Researcher: Which surface does this nanobody cover on its target, a dinitrogenase iron-molybdenum cofactor biosynthesis domain-containing protein from Campylobacterota?

The target sequence is: MKLAFTTVDPAWESMMEARFGRTYYVLIFDEQSGQITIHDNREIVNQEHGAGPKMAKLMADLGVDVIITGNGPGENARAVLAQMNTVIYVGAGEMSVAEAYKAYQEGALEKF

The starting nanobody is: EVQLVESGGGVVQPGGSLRLSCAASGFTISTDSMYWYRQAAGIERELIASINIRGRQRYADSVKGRFTISRDNSENTMYLQMNSLRAEDTGLYYCVKYTPRRIGPNTGTMTSHWGQGTLVTVSS

Here is the predicted structure of the unmutated complex.
């Protein structure tokens, strides 16, 4: 499985970002290889409008199987994400990436 | 060049207090998240406190209520105030910053910058 986390910092120990559309970094973890890749999303965060749908488009372009995030995506981002087969988990906004991954593995995160 | 220099460690009796400092150079401390780790002999490093770019603090359960992280942006320095110290707090304390190592446009791998550590010994 390839998982995307919305994060504040480019680190496994980083706090999750609560706001889907205003995420500085997307951390991509490939469970098969164990590889971590960081996508710097700060250009989207600086957009006055449309950050949510642009973040959703980025997630689609990354081709991940799972998205783990804090608050669920807003309505405009949902419209983009509804065209994907990616599973979205929410409620991780008070966790680190490491904690969110453990919660995902344990089935403790809410599906969006 | 990112550099982190810890100081303020020492020997203290149980119940005592110490204030650790992490002097930062090569970046502005207020624009990044900062982390404190500790390492006891023979044990893997433990994340004990962090402060994010929005000022939100987090603590490991083992130090919650006893330790306080803060930063002084005018001195580009992070602090860890350690109160009610216990023998199990003995260890080497590191400040840490994470940053992506660029491998392509807007894409990178995770890297970390660590200080040299400052030793805290809590003994009677």
């Amino acid at each position: 499985m390839k998982l995307a986390f919305t994060t504040v910092d480019p680190a496994w120990e980083s706090m999750m970002e609560a706001r889907f559309g205003r995420t500085y970094y997307v951390l991509i973890f490939d469970e098969q290889s164990g590889q971590i890749t960081i996508h710097d999303n700060r250009e989207i965060v600086n957009q006055e409008h449309g950050a949510g749908p642009k973040m959703a488009k980025l997630m689609a372009d990354l081709g991940v199987d799972v998205i783990i995030t804090g608050n669920g995506p807003g309505e405009n981002a949902r419209a983009v994400l509804a065209q994907m087969n990616t599973v979205i988990y929410v409620g991780a906004g008070e966790m680190s990436v490491a904690e969110a991954y453990k919660a995902y593995q344990e089935g403790a995160l809410e599906k969006f | 060049e990112v550099q982190l220099v810890e100081s303020g460690g020492g020997v203290v009796q149980p119940g005592g207090s110490l204030r650790l400092s992490c002097a930062a150079s090569g970046f502005t401390i207020s624009t990044d998240s900062m982390y404190w780790y500790r390492q006891a002999a023979g044990i893997e490093r433990e994340l004990i406190a962090s402060i994010n770019i929005r000022g939100r603090q987090r603590y490991a359960d083992s130090v919650k209520g006893r330790f306080t992280i803060s930063r002084d942006n005018s001195e580009n320095t992070m602090y860890l105030q350690m109160n009610s110290l216990r023998a199990e707090d003995t260890g080497l304390y590191y400040c840490v910053k994470y940053t992506p190592r660029r491998i392509g446009p807007n894409t990178g791998t995770m890297t970390s910058h660590w200080g040299q550590g400052t030793l805290v010994t809590v003994s009677s």

Modeller: Mostly loops and strands. The site takes in the target's loop from V8 to E17, Y24 and Y25, the strand from I36 to D40, and an acidic patch at E94 and E99. Numbering is sequential along each chain and follows no antibody scheme. Every structure and effect on binding here is a computed prediction, with nothing measured. Each mutant is compared with the parent, the best design so far.

Researcher: What does P100->I do in the binder's CDR3?

Modeller: Predicted affinity rises sharply, and this mutant becomes the parent. Proline rests against the target's P10, Y25 and I38. Isoleucine keeps those contacts and reaches D40, probably filling this largely hydrophobic patch better. Elsewhere, binder Y35 meets target E13, and binder R102 gains a salt bridge to D40 while approaching the target's similarly charged R42.

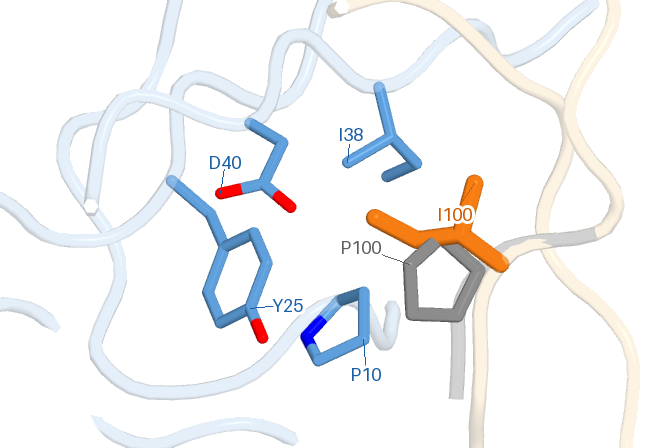
P100->I beside target P10, Y25, I38 and D40, with the old side chain gray, the new one orange and target residues blue. Throughout, dashed lines are the polar contacts of just the one model drawn; the text counts only contacts that most of the models share.

Researcher: And Q57->T in CDR2?

Modeller: The predicted effect is neutral, so the parent keeps Q57. Neither side chain makes lasting contact with the target.

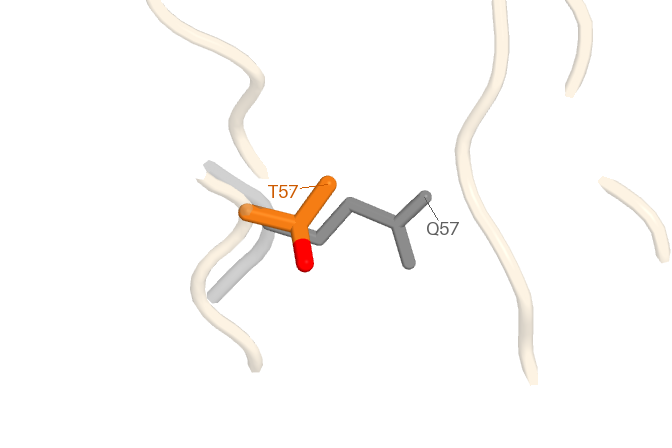
Q57->T, with no target residue near enough to draw.

Researcher: What about Y98->K in CDR3?

Modeller: It is a poorer predicted binder, so Y98 stays. Tyrosine lies against target A11 and hydrogen-bonds to E13. Lysine still touches A11 and forms a salt bridge with E13, but binder Y35 loses its hydrogen bond to target D9, and binder I100 loses contact with D40. The charge pair apparently cannot compensate.

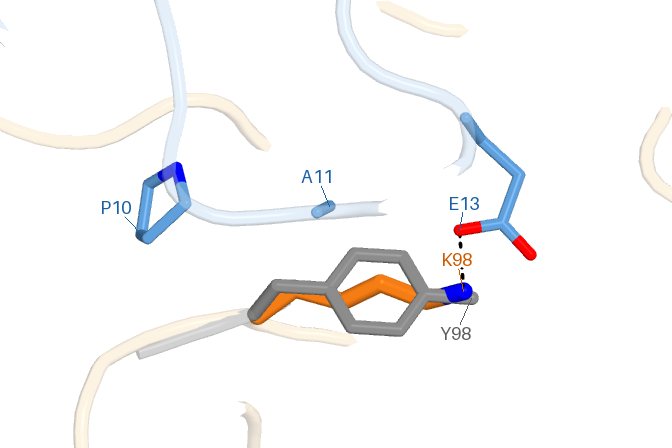
Y98->K with target P10, A11 and E13.

Researcher: How does R56->Y in CDR2 fare?

Modeller: Predicted affinity is about the same, and the parent stands. A salt bridge to target E94 gives way to packing against target M15, possibly an even trade.

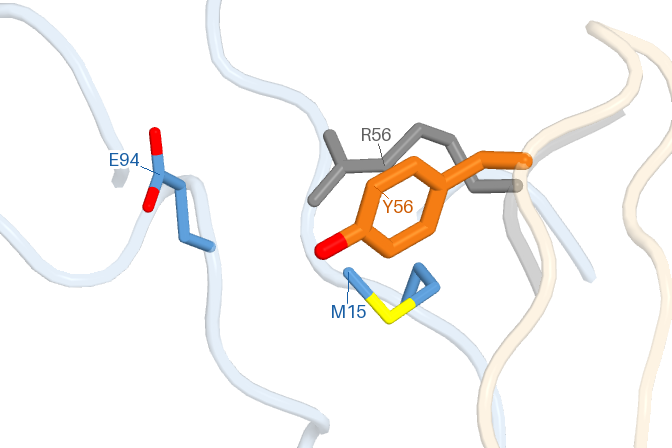
R56->Y with target M15 and E94.

Researcher: And R54->Y in the same loop?

Modeller: The modelled interaction gets stronger, and the replacement is carried forward. Arginine forms a salt bridge with target E17. Tyrosine hydrogen-bonds to that glutamate instead and rests against both it and target V8. The ring seems to add nonpolar contact while preserving a polar link.

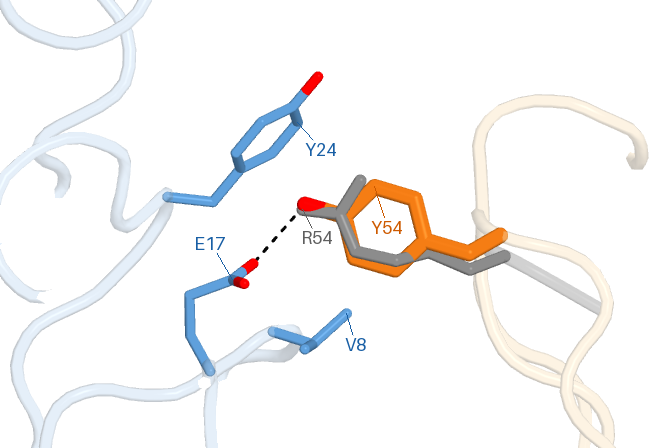
R54->Y with target V8, E17 and Y24.

Researcher: What happens with N106->G in CDR3?

Modeller: Predicted affinity falls steeply, so N106 remains. Its backbone hydrogen-bonds to the target strand at H39 and D40, whereas the mutant cannot be placed reliably on the target. Glycine could make the same bonds, so the contacts alone do not explain this. Its flexibility may loosen the loop.

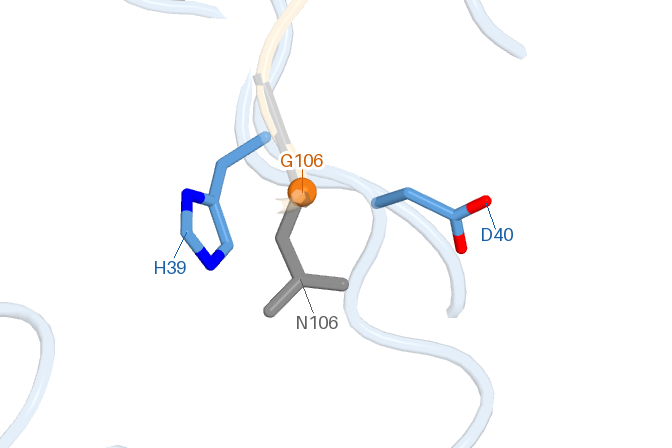
N106->G with target H39 and D40.

Researcher: What of Y35->K in CDR1?

Modeller: This mutant is expected to be a much weaker binder and is set aside. Tyrosine hydrogen-bonds to target D9 and leans on E13. Lysine makes a salt bridge with D9, but other contacts disappear: binder L47 with target E13, binder Y54 with target V8, and binder R58 with the backbone of target E94. The ring may help seat this whole face.

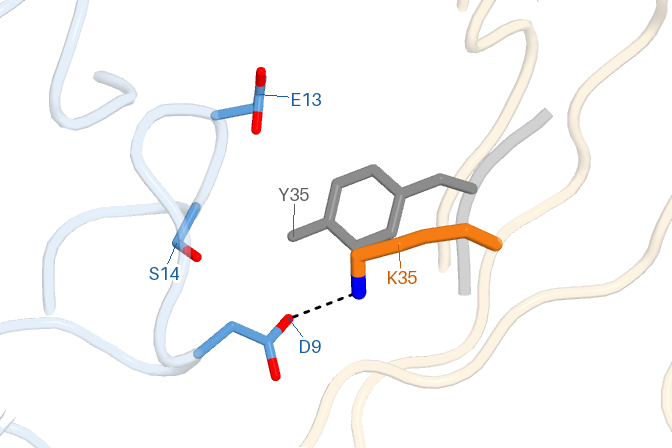
Y35->K with target D9, E13 and S14.

Researcher: And M110->L in CDR3?

Modeller: The predicted effect is strongly negative, and methionine stays. It touches target P10 and A11, while leucine reaches only A11, and binder I100 loses contact with target D40. Both are hydrophobic, so the shorter, branched shape of leucine may be the problem.

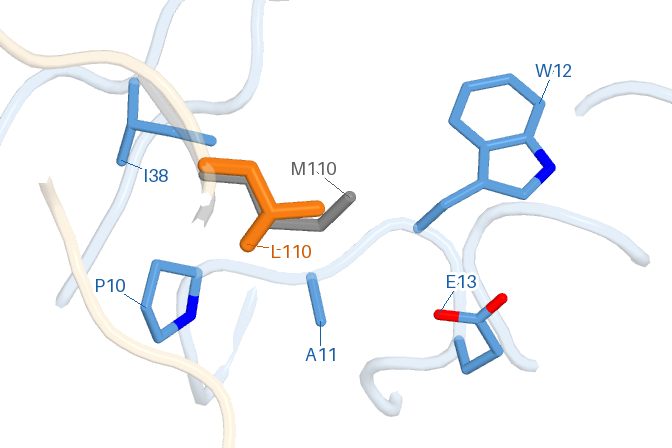
M110->L with target P10, A11, W12, E13 and I38.

Researcher: How about R58->Q in CDR2?

Modeller: The modelled interaction gets far weaker, leaving the parent unchanged. Arginine lies against target M15, hydrogen-bonds to the backbone of E94 and pairs with the charge of E99. The mutant has no dependable binding geometry, plausibly because glutamine lacks both the reach and the charge.

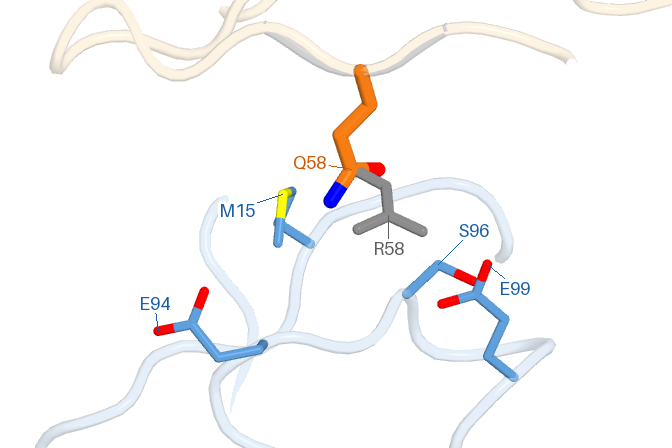
R58->Q overlaid on the parent's pose, with target M15, E94, S96 and E99.

Researcher: What does S33->L do in CDR1?

Modeller: It gives a much poorer predicted binder and is not kept. Serine hydrogen-bonds to target D9, while with leucine the arrangement of the complex is uncertain. There may be too little room against the target loop.

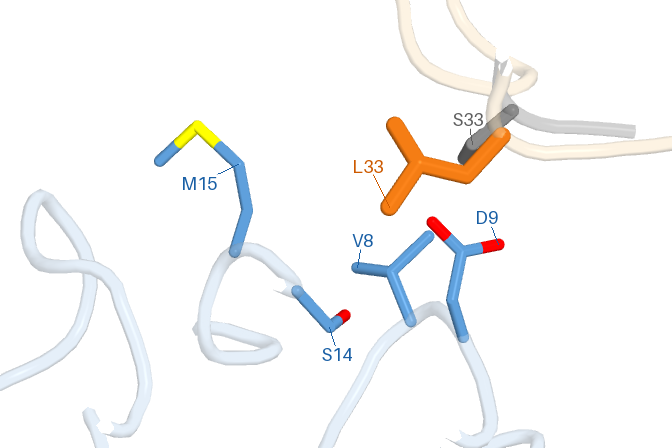
S33->L overlaid on the parent's pose, with target V8, D9, S14 and M15.

Researcher: And Y98->W in CDR3?

Modeller: Predicted affinity falls a long way, so tyrosine remains. Its contacts with target A11 and E13 give way to a complex too uncertain to interpret. Tryptophan is also aromatic, but its larger ring and missing hydroxyl probably suit this spot poorly.

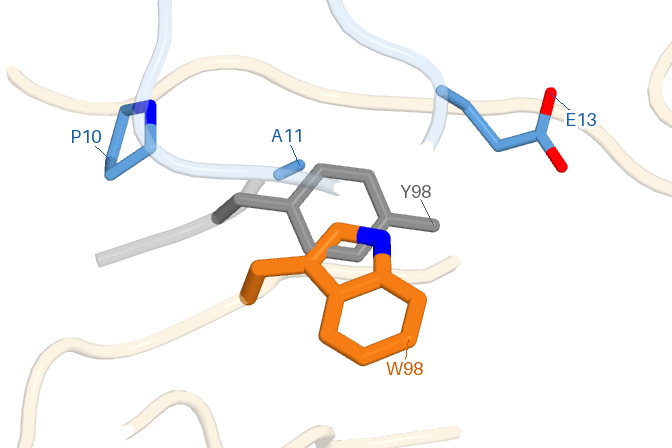
Y98->W with target P10, A11 and E13.

Researcher: What about S33->Y in CDR1?

Modeller: The mutant is expected to be a far weaker binder and is dropped. Tyrosine has a hydroxyl, like the serine that bonds to target D9, yet no trustworthy placement emerges. As with leucine, bulk is the likely obstacle.

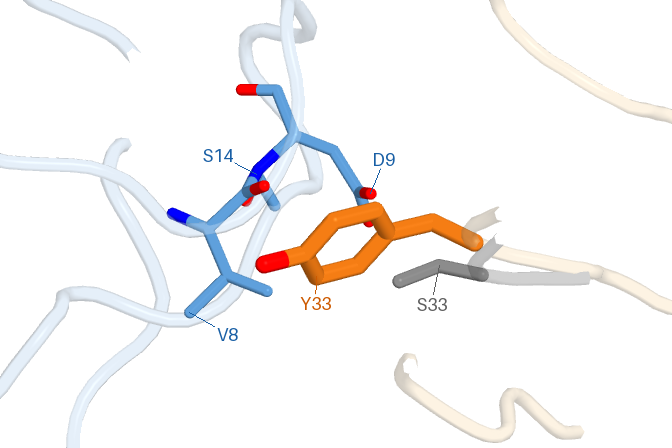
S33->Y overlaid on the parent's pose, with target V8, D9 and S14.

Researcher: How does Y98->R in CDR3 compare?

Modeller: Its predicted effect is heavily negative, and Y98 is retained. Arginine could in principle pair with target E13, tyrosine's hydrogen-bond partner, but the mutant finds no convincing fit. Together with lysine and tryptophan, this suggests that tyrosine's particular shape matters more than charge or aromaticity alone.

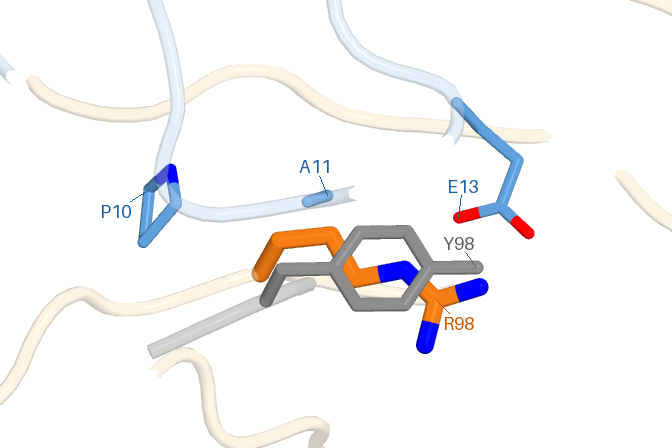
Y98->R overlaid on the parent's pose, with target P10, A11 and E13.

Researcher: And S33->G in CDR1?

Modeller: It is a better predicted binder and becomes the parent. Glycine uses its backbone to take over serine's hydrogen bonding to target D9, and binder N52 gains contact with target M15. Removing the side chain may let the surfaces settle closer, consistent with the leucine and tyrosine results.

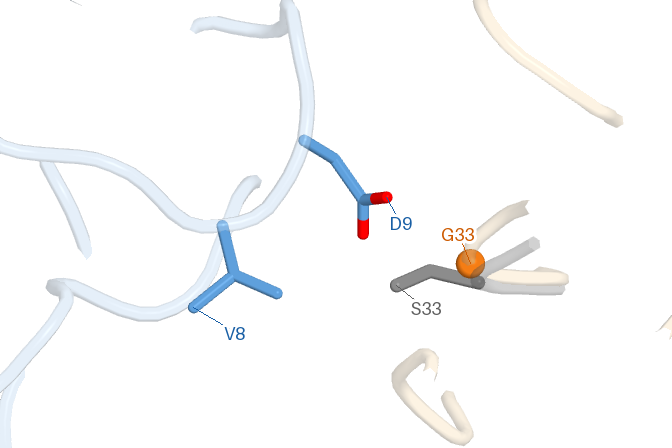
S33->G with target V8 and D9.

Researcher: What does R102->Y do in CDR3?

Modeller: The modelled interaction is essentially unchanged, so R102 stays. The salt bridge to target D40 becomes a hydrogen bond, the like-charge pairing with target R42 disappears, and binder T107 gains a hydrogen bond to target H39. These changes may cancel out.

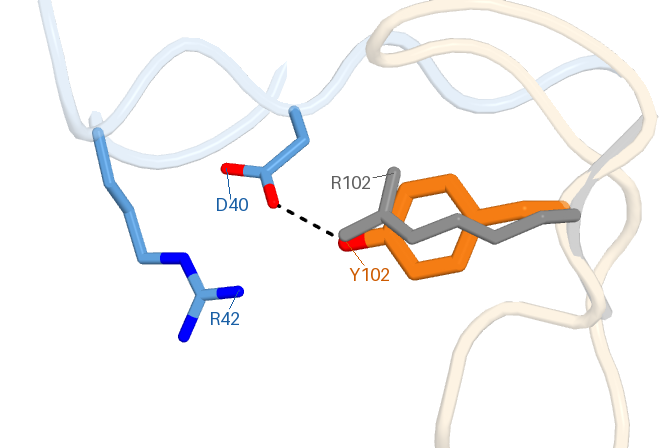
R102->Y with target D40 and R42.

Researcher: And G108->D in the same loop?

Modeller: Predicted affinity falls sharply, and glycine is kept. Its backbone hydrogen-bonds to the backbone of target I38, while the mutant's position on the target is unresolved. A charged side chain may crowd that pairing or disfavor the loop shape it needs.

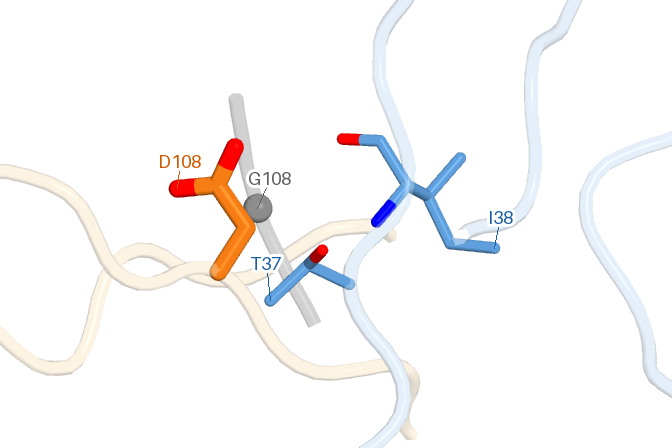
G108->D with target T37 and I38.

Researcher: Which design is best overall?

Modeller: The one combining P100->I, R54->Y and S33->G. It is expected to be a much stronger binder than the start, and its interface is predicted with confidence.

Its sequence is: EVQLVESGGGVVQPGGSLRLSCAASGFTISTDGMYWYRQAAGIERELIASINIYGRQRYADSVKGRFTISRDNSENTMYLQMNSLRAEDTGLYYCVKYTIRRIGPNTGTMTSHWGQGTLVTVSS

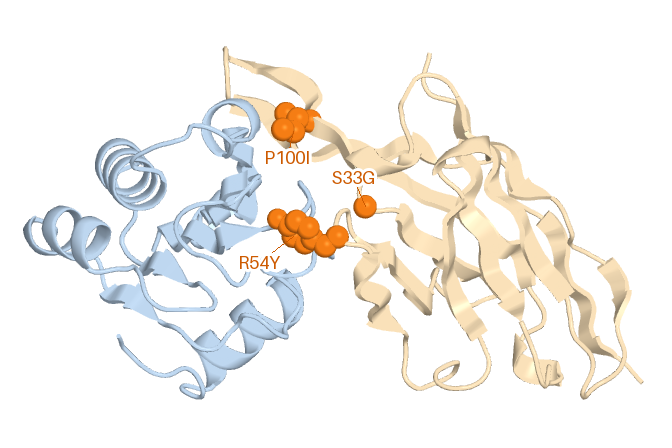
The final complex, with the target pale blue, the binder pale orange and side chains that differ from the start as orange spheres.

Researcher: What does this target want from a binder?

Modeller: The predictions favor close shape matching along the target's V8 to E17 loop: glycine at binder position 33, tyrosines at 35, 54 and 98 that combine packing with hydrogen bonds to acidic side chains, and methionine at 110. At the target's strand, they favor isoleucine at binder position 100 against the hydrophobic patch, with binder N106 and G108 preserving the backbone pairing. The acidic patch is best served by the long, positive arginine at binder position 58.

Binder positions 56, 57 and 102 tolerate the replacements tried. The predictions argue against bulk at 33, leucine at 110, tryptophan at 98, glycine at 106 and aspartate at 108, and against trading the tyrosines at 35 or 98 for positive charges simply because an acidic residue lies nearby.